# Nanobody changes against an archaeal ArsR-related transcription regulator

This site asks a binder to cover aromatic and aliphatic surface while accommodating the acidic side chains scattered across it. The target, an archaeal ArsR-related transcription regulator, presents I33, E36, D44 and A48 on helices, Y37 and E39 on a loop, and E74, Y77 and Y79 on strands. All structures and binding outcomes here are computational predictions, not experimental measurements.

Target sequence: MSNVKKVDASKYQKLAEILGGVANSTRIAILQILTEYPEVCTCDLESALSIPQPTVTAHLHKMYERGLLKKREEWRYTYYSINPEYRKMIDAILSK

Starting nanobody: QVQLQESGGGTVQPGGSLKLSCSAAPELISRAKNMGWFRQAPGQEREFVAGIMWKLDISYYADSVKGRFTISRDNAMNAVYLQMNSVKAEDTAVYYCAAAEPGKGLRRPDKYDYWGQGTQVTVSS

Folding the sequences together gives this model.
């Protein structure tokens, strides 16, 4: 007789939070830009997406809170980059 | 040796137009992630004017020139242009073409590794 092991779904909560941070067309576009330009400010993204800076900032904040992005303060700018831990996953989602 | 060379500077009246050109070595074009224009007035720090995210072909501008200046590129000629319209006295400066490989700090002069020698633009009546 075989033993059946049960899958503990709670082990996947962090991954679900990360994926939820990606599931938005604007956020996917942000990730596309970040794979080519590894570190950008909100003003660069406003230009690239034609989206107002407050809207871009809201998306970046949510992505950062979920651990998808890293941020760095330098002088008068906040820069965002892809969290390296999730880079392979992001490349796969973007078909890279 | 990688080279950038500006041309087209000169004197222009307020409200007038001027077109600047920058030629770039092909090997720089193959490596650069962004190219653009900076300017420096006497006694001031070099400031960002306009740029192109070269890999995405997307232009971006300083707020002070939006709607008046247009940056463009000619891939066949390895050239970048700055069309300056509705110029103002405060546009008087030496204009520099610049390029960067890393794709970071797209509006910061200290993140650009390659620079031309500059071309003077003087707005006077």
């Amino acid at each position: 007789m075989s033993n059946v092991k049960k899958v503990d779904a709670s082990k996947y909560q962090k991954l679900a939070e990360i994926l939820g941070g990606v599931a938005n067309s604007t956020r996917i576009a942000i990730l596309q830009i970040l794979t080519e330009y590894p570190e950008v400010c909100t003003c660069d993204l406003e230009s690239a997406l034609s989206i107002p800076q407050p809207t871009v900032t809201a998306h970046l904040h949510k992505m950062y809170e979920r651990g998808l992005l890293k941020k760095r303060e330098e002088w008068r700018y906040t820069y965002y980059s892809i969290n390296p831990e999730y880079r392979k996953m992001i490349d796969a989602i973007l078909s890279k | 040796q990688v080279q950038l060379q500006e041309s087209g500077g000169g004197t222009v009246q307020p409200g007038g137009s001027l077109k600047l050109s920058c030629s770039a070595a092909p090997e720089l074009i193959s490596r650069a992630k962004n190219m653009g224009w900076f300017r420096q007035a006497p006694g001031q720090e070099r400031e960002f004017v306009a740029g192109i995210m070269w890999k995405l072909d997307i232009s971006y501008y300083a707020d002070s020139v939006k709607g008046r200046f247009t940056i463009s590129r000619d891939n066949a000629m390895n050239a970048v242009y700055l069309q300056m319209n509705s110029v103002k006295a405060e546009d008087t400066a030496v204009y520099y073409c610049a390029a960067a490989e890393p794709g970071k700090g797209l509006r910061r002069p200290d993140k650009y590794d390659y620079w031309g020698q500059g071309t003077q633009v003087t707005v006077s009546s």

Numbering is sequential along each chain. Changes are always in the nanobody, and each mutant is compared with its parent, the best design so far.

## M53F and I58L

The M53F/I58L mutant scores far below the parent. In CDR2, M53 originally lies against target Y37, D44 and A48, and I58 against A48. The mutant cannot be placed reliably, so its contacts offer no explanation.

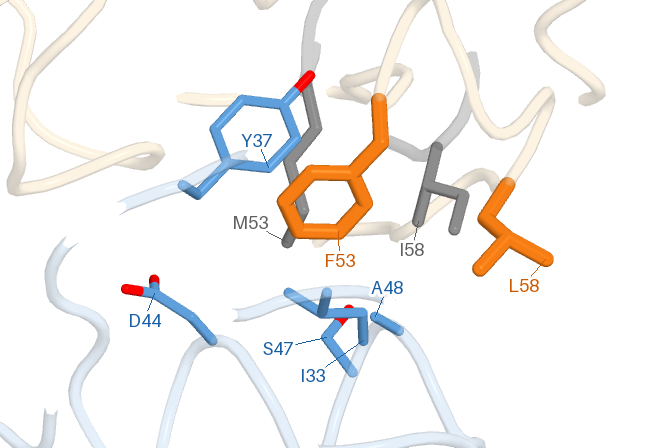
M53F and I58L near target I33, Y37 and A48, with old side chains gray, new ones orange and target residues blue. In every panel, a dashed line is a polar contact in that particular model; the discussion ignores those that don't recur across predictions.

## K33R, P102Q and R107K

Together, K33R, P102Q and R107K are predicted to be advantageous, and all carry forward. In CDR1, R33 loses lysine's salt bridge to target E36 but keeps the backbone hydrogen bond and reaches P38. In CDR3, Q102 has no stable contact, and K107 gives up a salt bridge to target D44. The pose shifts, pairing binder K104 with target E39, so no single change can be credited.

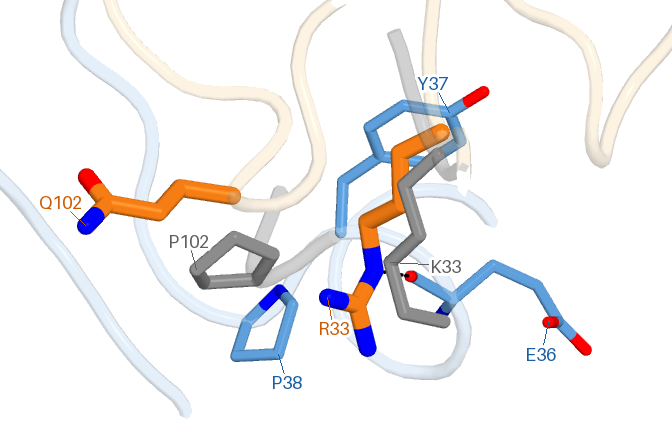
K33R and P102Q beside target E36, Y37 and P38.

## K107S and R108V

K107S with R108V is predicted to be damaging. S107 gains hydrogen bonds to target D44, while V108 still meets Y77 but cannot make arginine's hydrogen bond to Y79. That loss, and the broken salt bridge from binder K104 to target E39, may outweigh the gain.

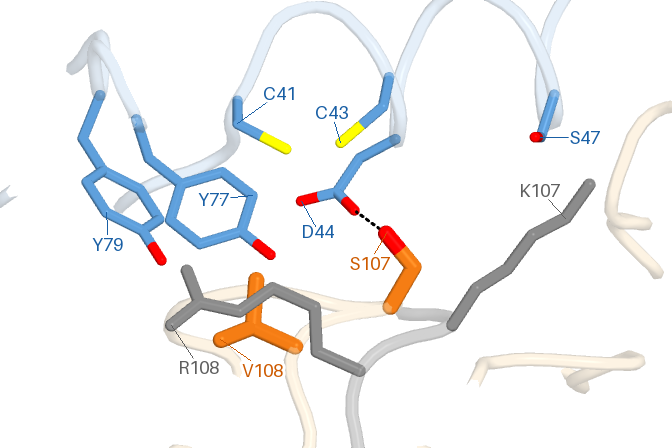
R108V and K107S near target D44, Y77 and Y79.

## K55D, G105V and R108K

Combining K55D, G105V and R108K lowers the score sharply. No reliable pose emerges. Aspartate could repel target E36, which K55 touches, and valine could crowd the backbone hydrogen bond from G105 to target D44. Lysine also alters the side chain that meets target Y77 and Y79.

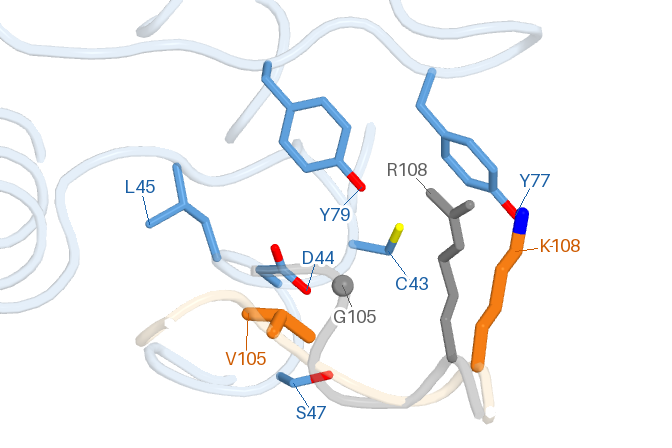
G105V and R108K, overlaid on the parent's pose, near target D44, Y77 and Y79.

## W54N and Y60H

W54N and Y60H are predicted to be tolerated, scoring about level with the parent, which is retained. Position 54 hydrogen-bonds to target Y37 through its backbone, which may make the tryptophan ring dispensable. H60 rests against target S47, as tyrosine does.

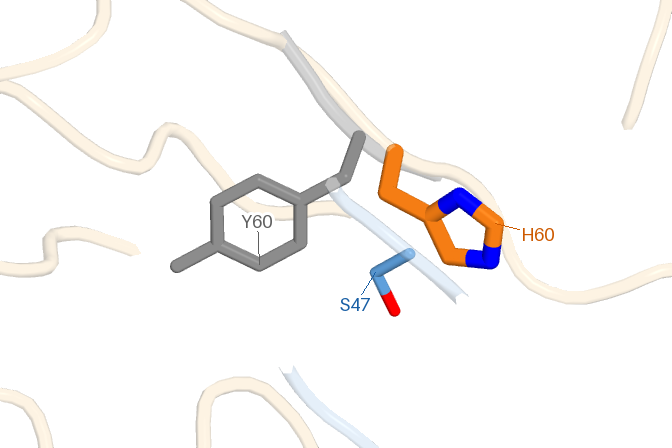
Y60H beside target S47.

## R33K and K104G

The R33K/K104G mutant scores below the parent. K33 keeps the hydrogen bonds to target E36 and Y37 but no longer reaches P38. G104 loses the salt bridge to target E39 and the packing on Y79, though it also removes a positive charge near R72. Either change could be responsible.

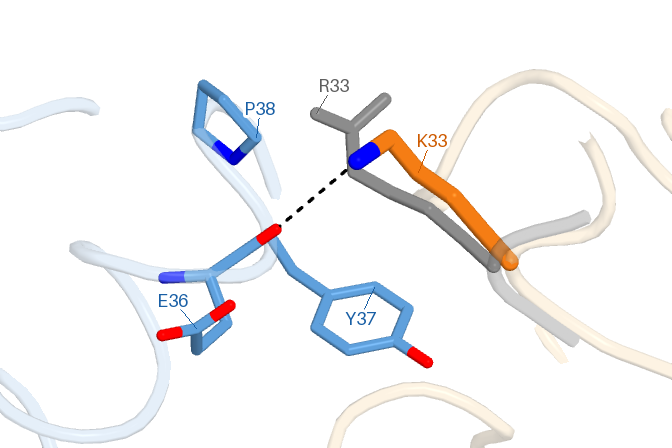
R33K beside target E36, Y37 and P38.

## A32I and L56V

A32I with L56V scores above the parent and replaces it. Position 32 has no stable target contact in either form. V56 stays against target E36 and Y37 but withdraws from target I33, which binder I58 now touches. The shorter side chain may let this hydrophobic cluster settle, though an indirect effect of A32I is possible.

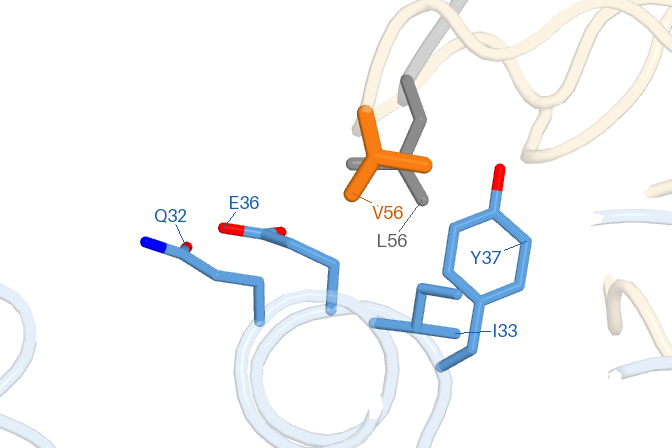
L56V near target I33, E36 and Y37.

## R33E and K104Q

R33E and K104Q are predicted to be strongly damaging. E33 loses the hydrogen bond to the target E36 backbone and the contact with P38, and brings negative charge toward an acidic patch. Neutral Q104 only grazes target E39 and Y79, with no salt bridge.

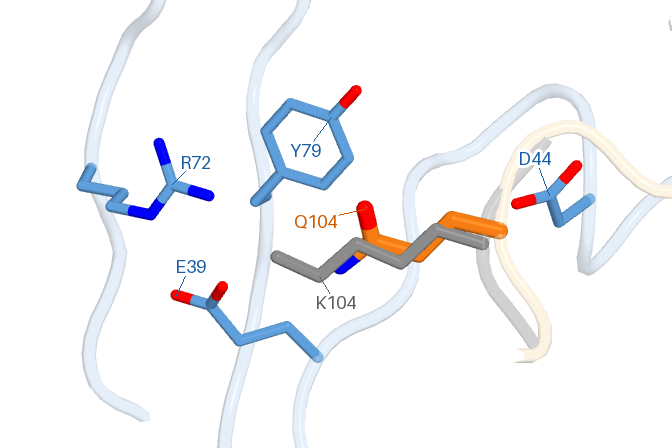
K104Q near target E39, R72 and Y79.

## Q102F and K104G

Pairing Q102F with K104G is predicted to be advantageous, and this mutant becomes the parent. Glutamine only brushes target Y37, whereas F102 lies against E39 and Y79, the residues that lysine vacates. Binder N34 gains a hydrogen bond to target Y37, and R108 a salt bridge to target E74. Since K104G also appears in a lower-scoring mutant, its value may depend on the ring taking its place.

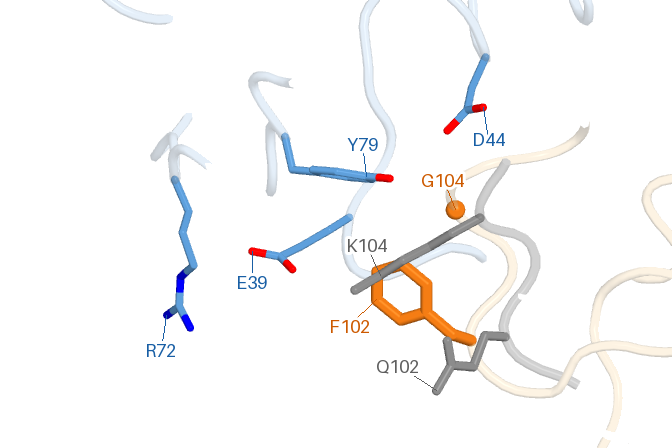
K104G and Q102F near target E39 and Y79.

## K55R, Y60A and R108N

With K55R, Y60A and R108N, the score falls far below the parent's. R55 loses contact with target E36, while position 60 only skims S47 either way. N108 still meets target Y77 and Y79 but cannot form the salt bridge to E74, a plausible part of the cost.

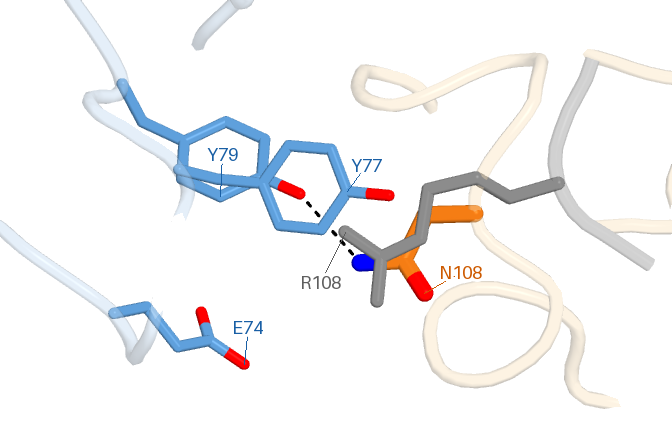
R108N beside target E74, Y77 and Y79.

## V56E and G103A

V56E with G103A is predicted to be highly damaging. The model finds no dependable pose. V56 sits against target E36 and Y37, where another carboxylate would likely be repelled. G103 hardly meets Y37, but alanine could restrict the loop.

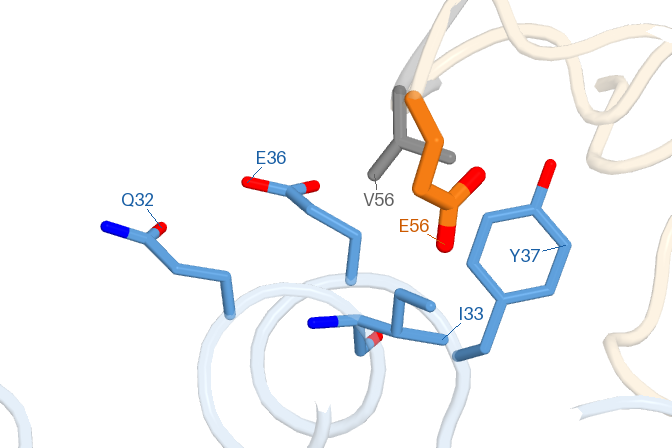
V56E, overlaid on the parent's pose, near target E36 and Y37.

## G104M and R108Y

The G104M/R108Y mutant scores far below the parent. M104 packs against target E39 and Y79, apparently competing with binder F102, which loses E39. Y108 keeps target Y77 but not the bonds to E74 and Y79, and binder K111 also loses its salt bridge to E74.

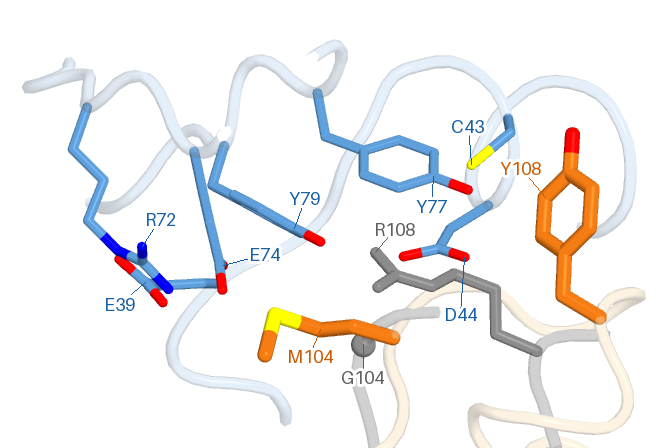
G104M and R108Y near target E39, E74, Y77 and Y79.

## K55A and G103W

A large drop in score follows K55A and G103W. A55 keeps lysine's contacts with target E36 and Y37, though without the charge. W103 spreads over target Y37, P38 and E39, while binder R33, N34 and F102 each lose a contact there, suggesting that the bulky ring displaces its neighbors.

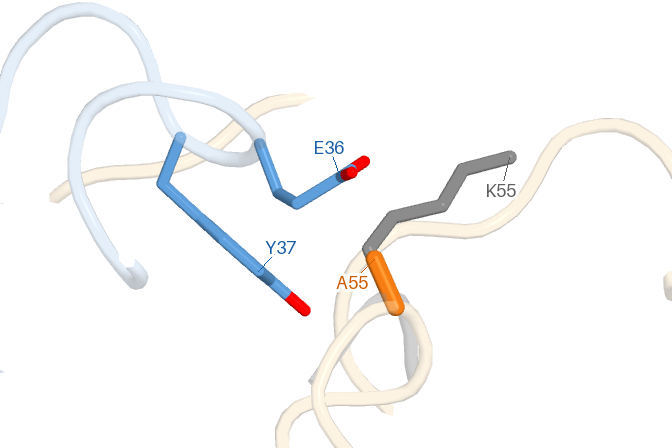
K55A beside target E36 and Y37.

## R33P and L106V

R33P plus L106V is predicted to be severely damaging. P33 remains on target Y37 but loses P38 and cannot donate a hydrogen bond to the E36 backbone. V106 still touches target D44, without leucine's backbone hydrogen bond. Both CDR1 and CDR3 thus lose a polar anchor.

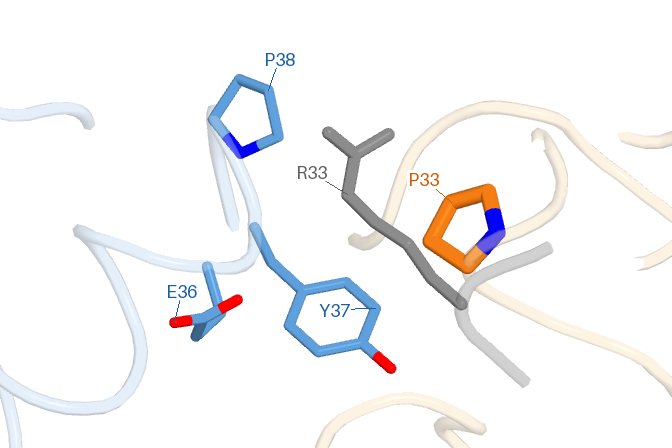
R33P beside target E36, Y37 and P38.

## N34T and I58L

N34T and I58L score far below the parent. The shorter T34 loses the hydrogen bond to target Y37, and binder F102 slips off target E39. L58 keeps isoleucine's contacts with target I33 and A48, so any cost of its different branching is not evident from them.

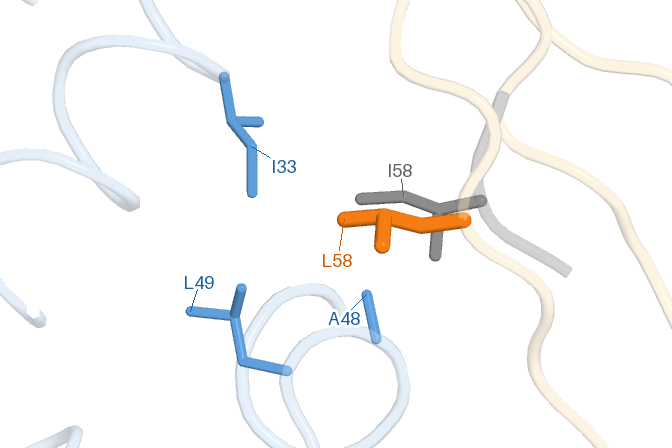
I58L near target I33, A48 and L49.

## R33T, G104H and K107I

R33T, G104H and K107I together are predicted to be very damaging. T33 reaches neither target E36 nor P38. H104 adds packing against target E39 and Y79, and I107 against C43, but these gains apparently fail to compensate. Binder N34 and I58 also lose their target contacts.

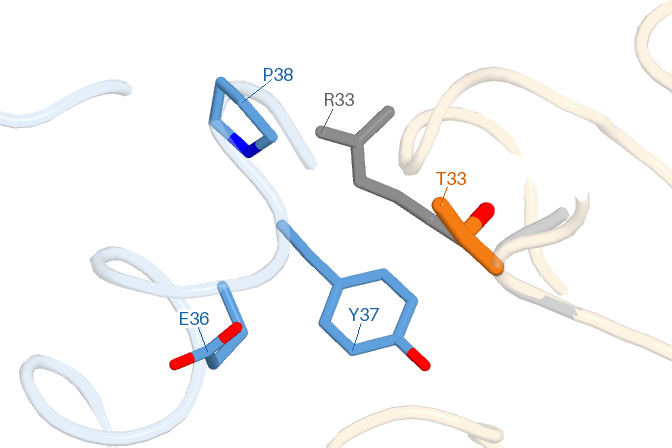
R33T beside target E36, Y37 and P38.

## R33F and K111Y

The R33F/K111Y mutant falls far below the parent in score. F33 keeps target Y37 but loses E36 and P38. In CDR3, Y111 trades a salt bridge to target E74 for a hydrogen bond to Y77. Binder R108 also lets go of E74, leaving that carboxylate without either cationic partner.

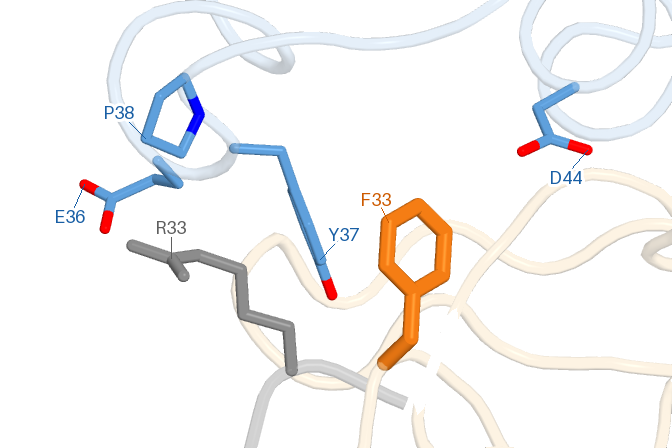
R33F near target E36, Y37 and P38.

## I58V and K111Y

I58V with K111Y is predicted to be strongly damaging. The smaller V58 keeps target A48 but loses I33. Y111 hydrogen-bonds to target E74 and Y79 and packs against the latter, yet these neutral contacts may be a poor substitute for lysine's salt bridge.

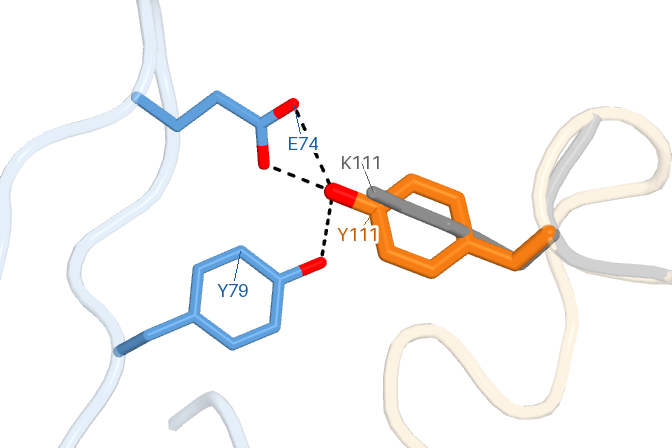
K111Y beside target E74 and Y79.

## The final design

The best design is the Q102F/K104G mutant, which differs from the start by A32I, K33R, L56V, P102F, K104G and R107K. It scores far above the starting nanobody, and its interface is predicted with confidence.

Final sequence: QVQLQESGGGTVQPGGSLKLSCSAAPELISRIRNMGWFRQAPGQEREFVAGIMWKVDISYYADSVKGRFTISRDNAMNAVYLQMNSVKAEDTAVYYCAAAEFGGGLKRPDKYDYWGQGTQVTVSS

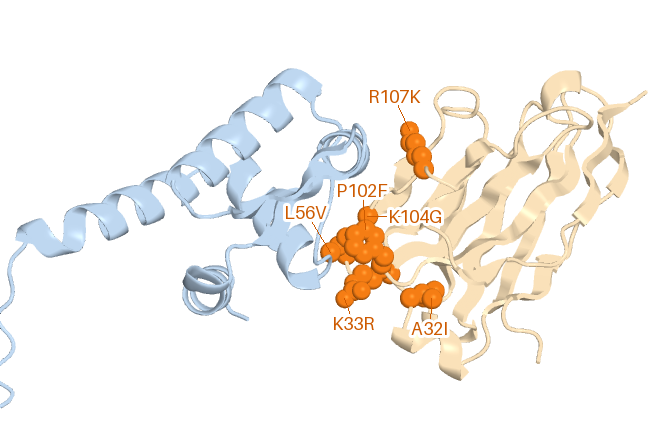
The final complex, with the target pale blue, the binder pale orange and changed side chains as orange spheres.

## What the target wants

Every mutant combines changes, so preferences at single positions are inferences. Around target Y37, the predictions favor binder R33, which also reaches the E36 backbone and P38, and the hydrogen-bonding N34. They favor K55 beside target E36, with aliphatic M53, V56 and I58 covering target I33, Y37 and A48. Binder positions 54 and 60 appear more permissive.

In CDR3, the predictions favor aromatic F102 against target E39 and Y79, with glycines at 103 and 104 leaving it room. Binder G105 and L106 hold target D44 through their backbones, and cationic R108 and K111 pair with target E74.

The predictions disfavor acidic side chains near target E36, added bulk beside binder F102, and loss of the positive charges facing target E74. Extra contacts do not appear to help when they displace existing ones.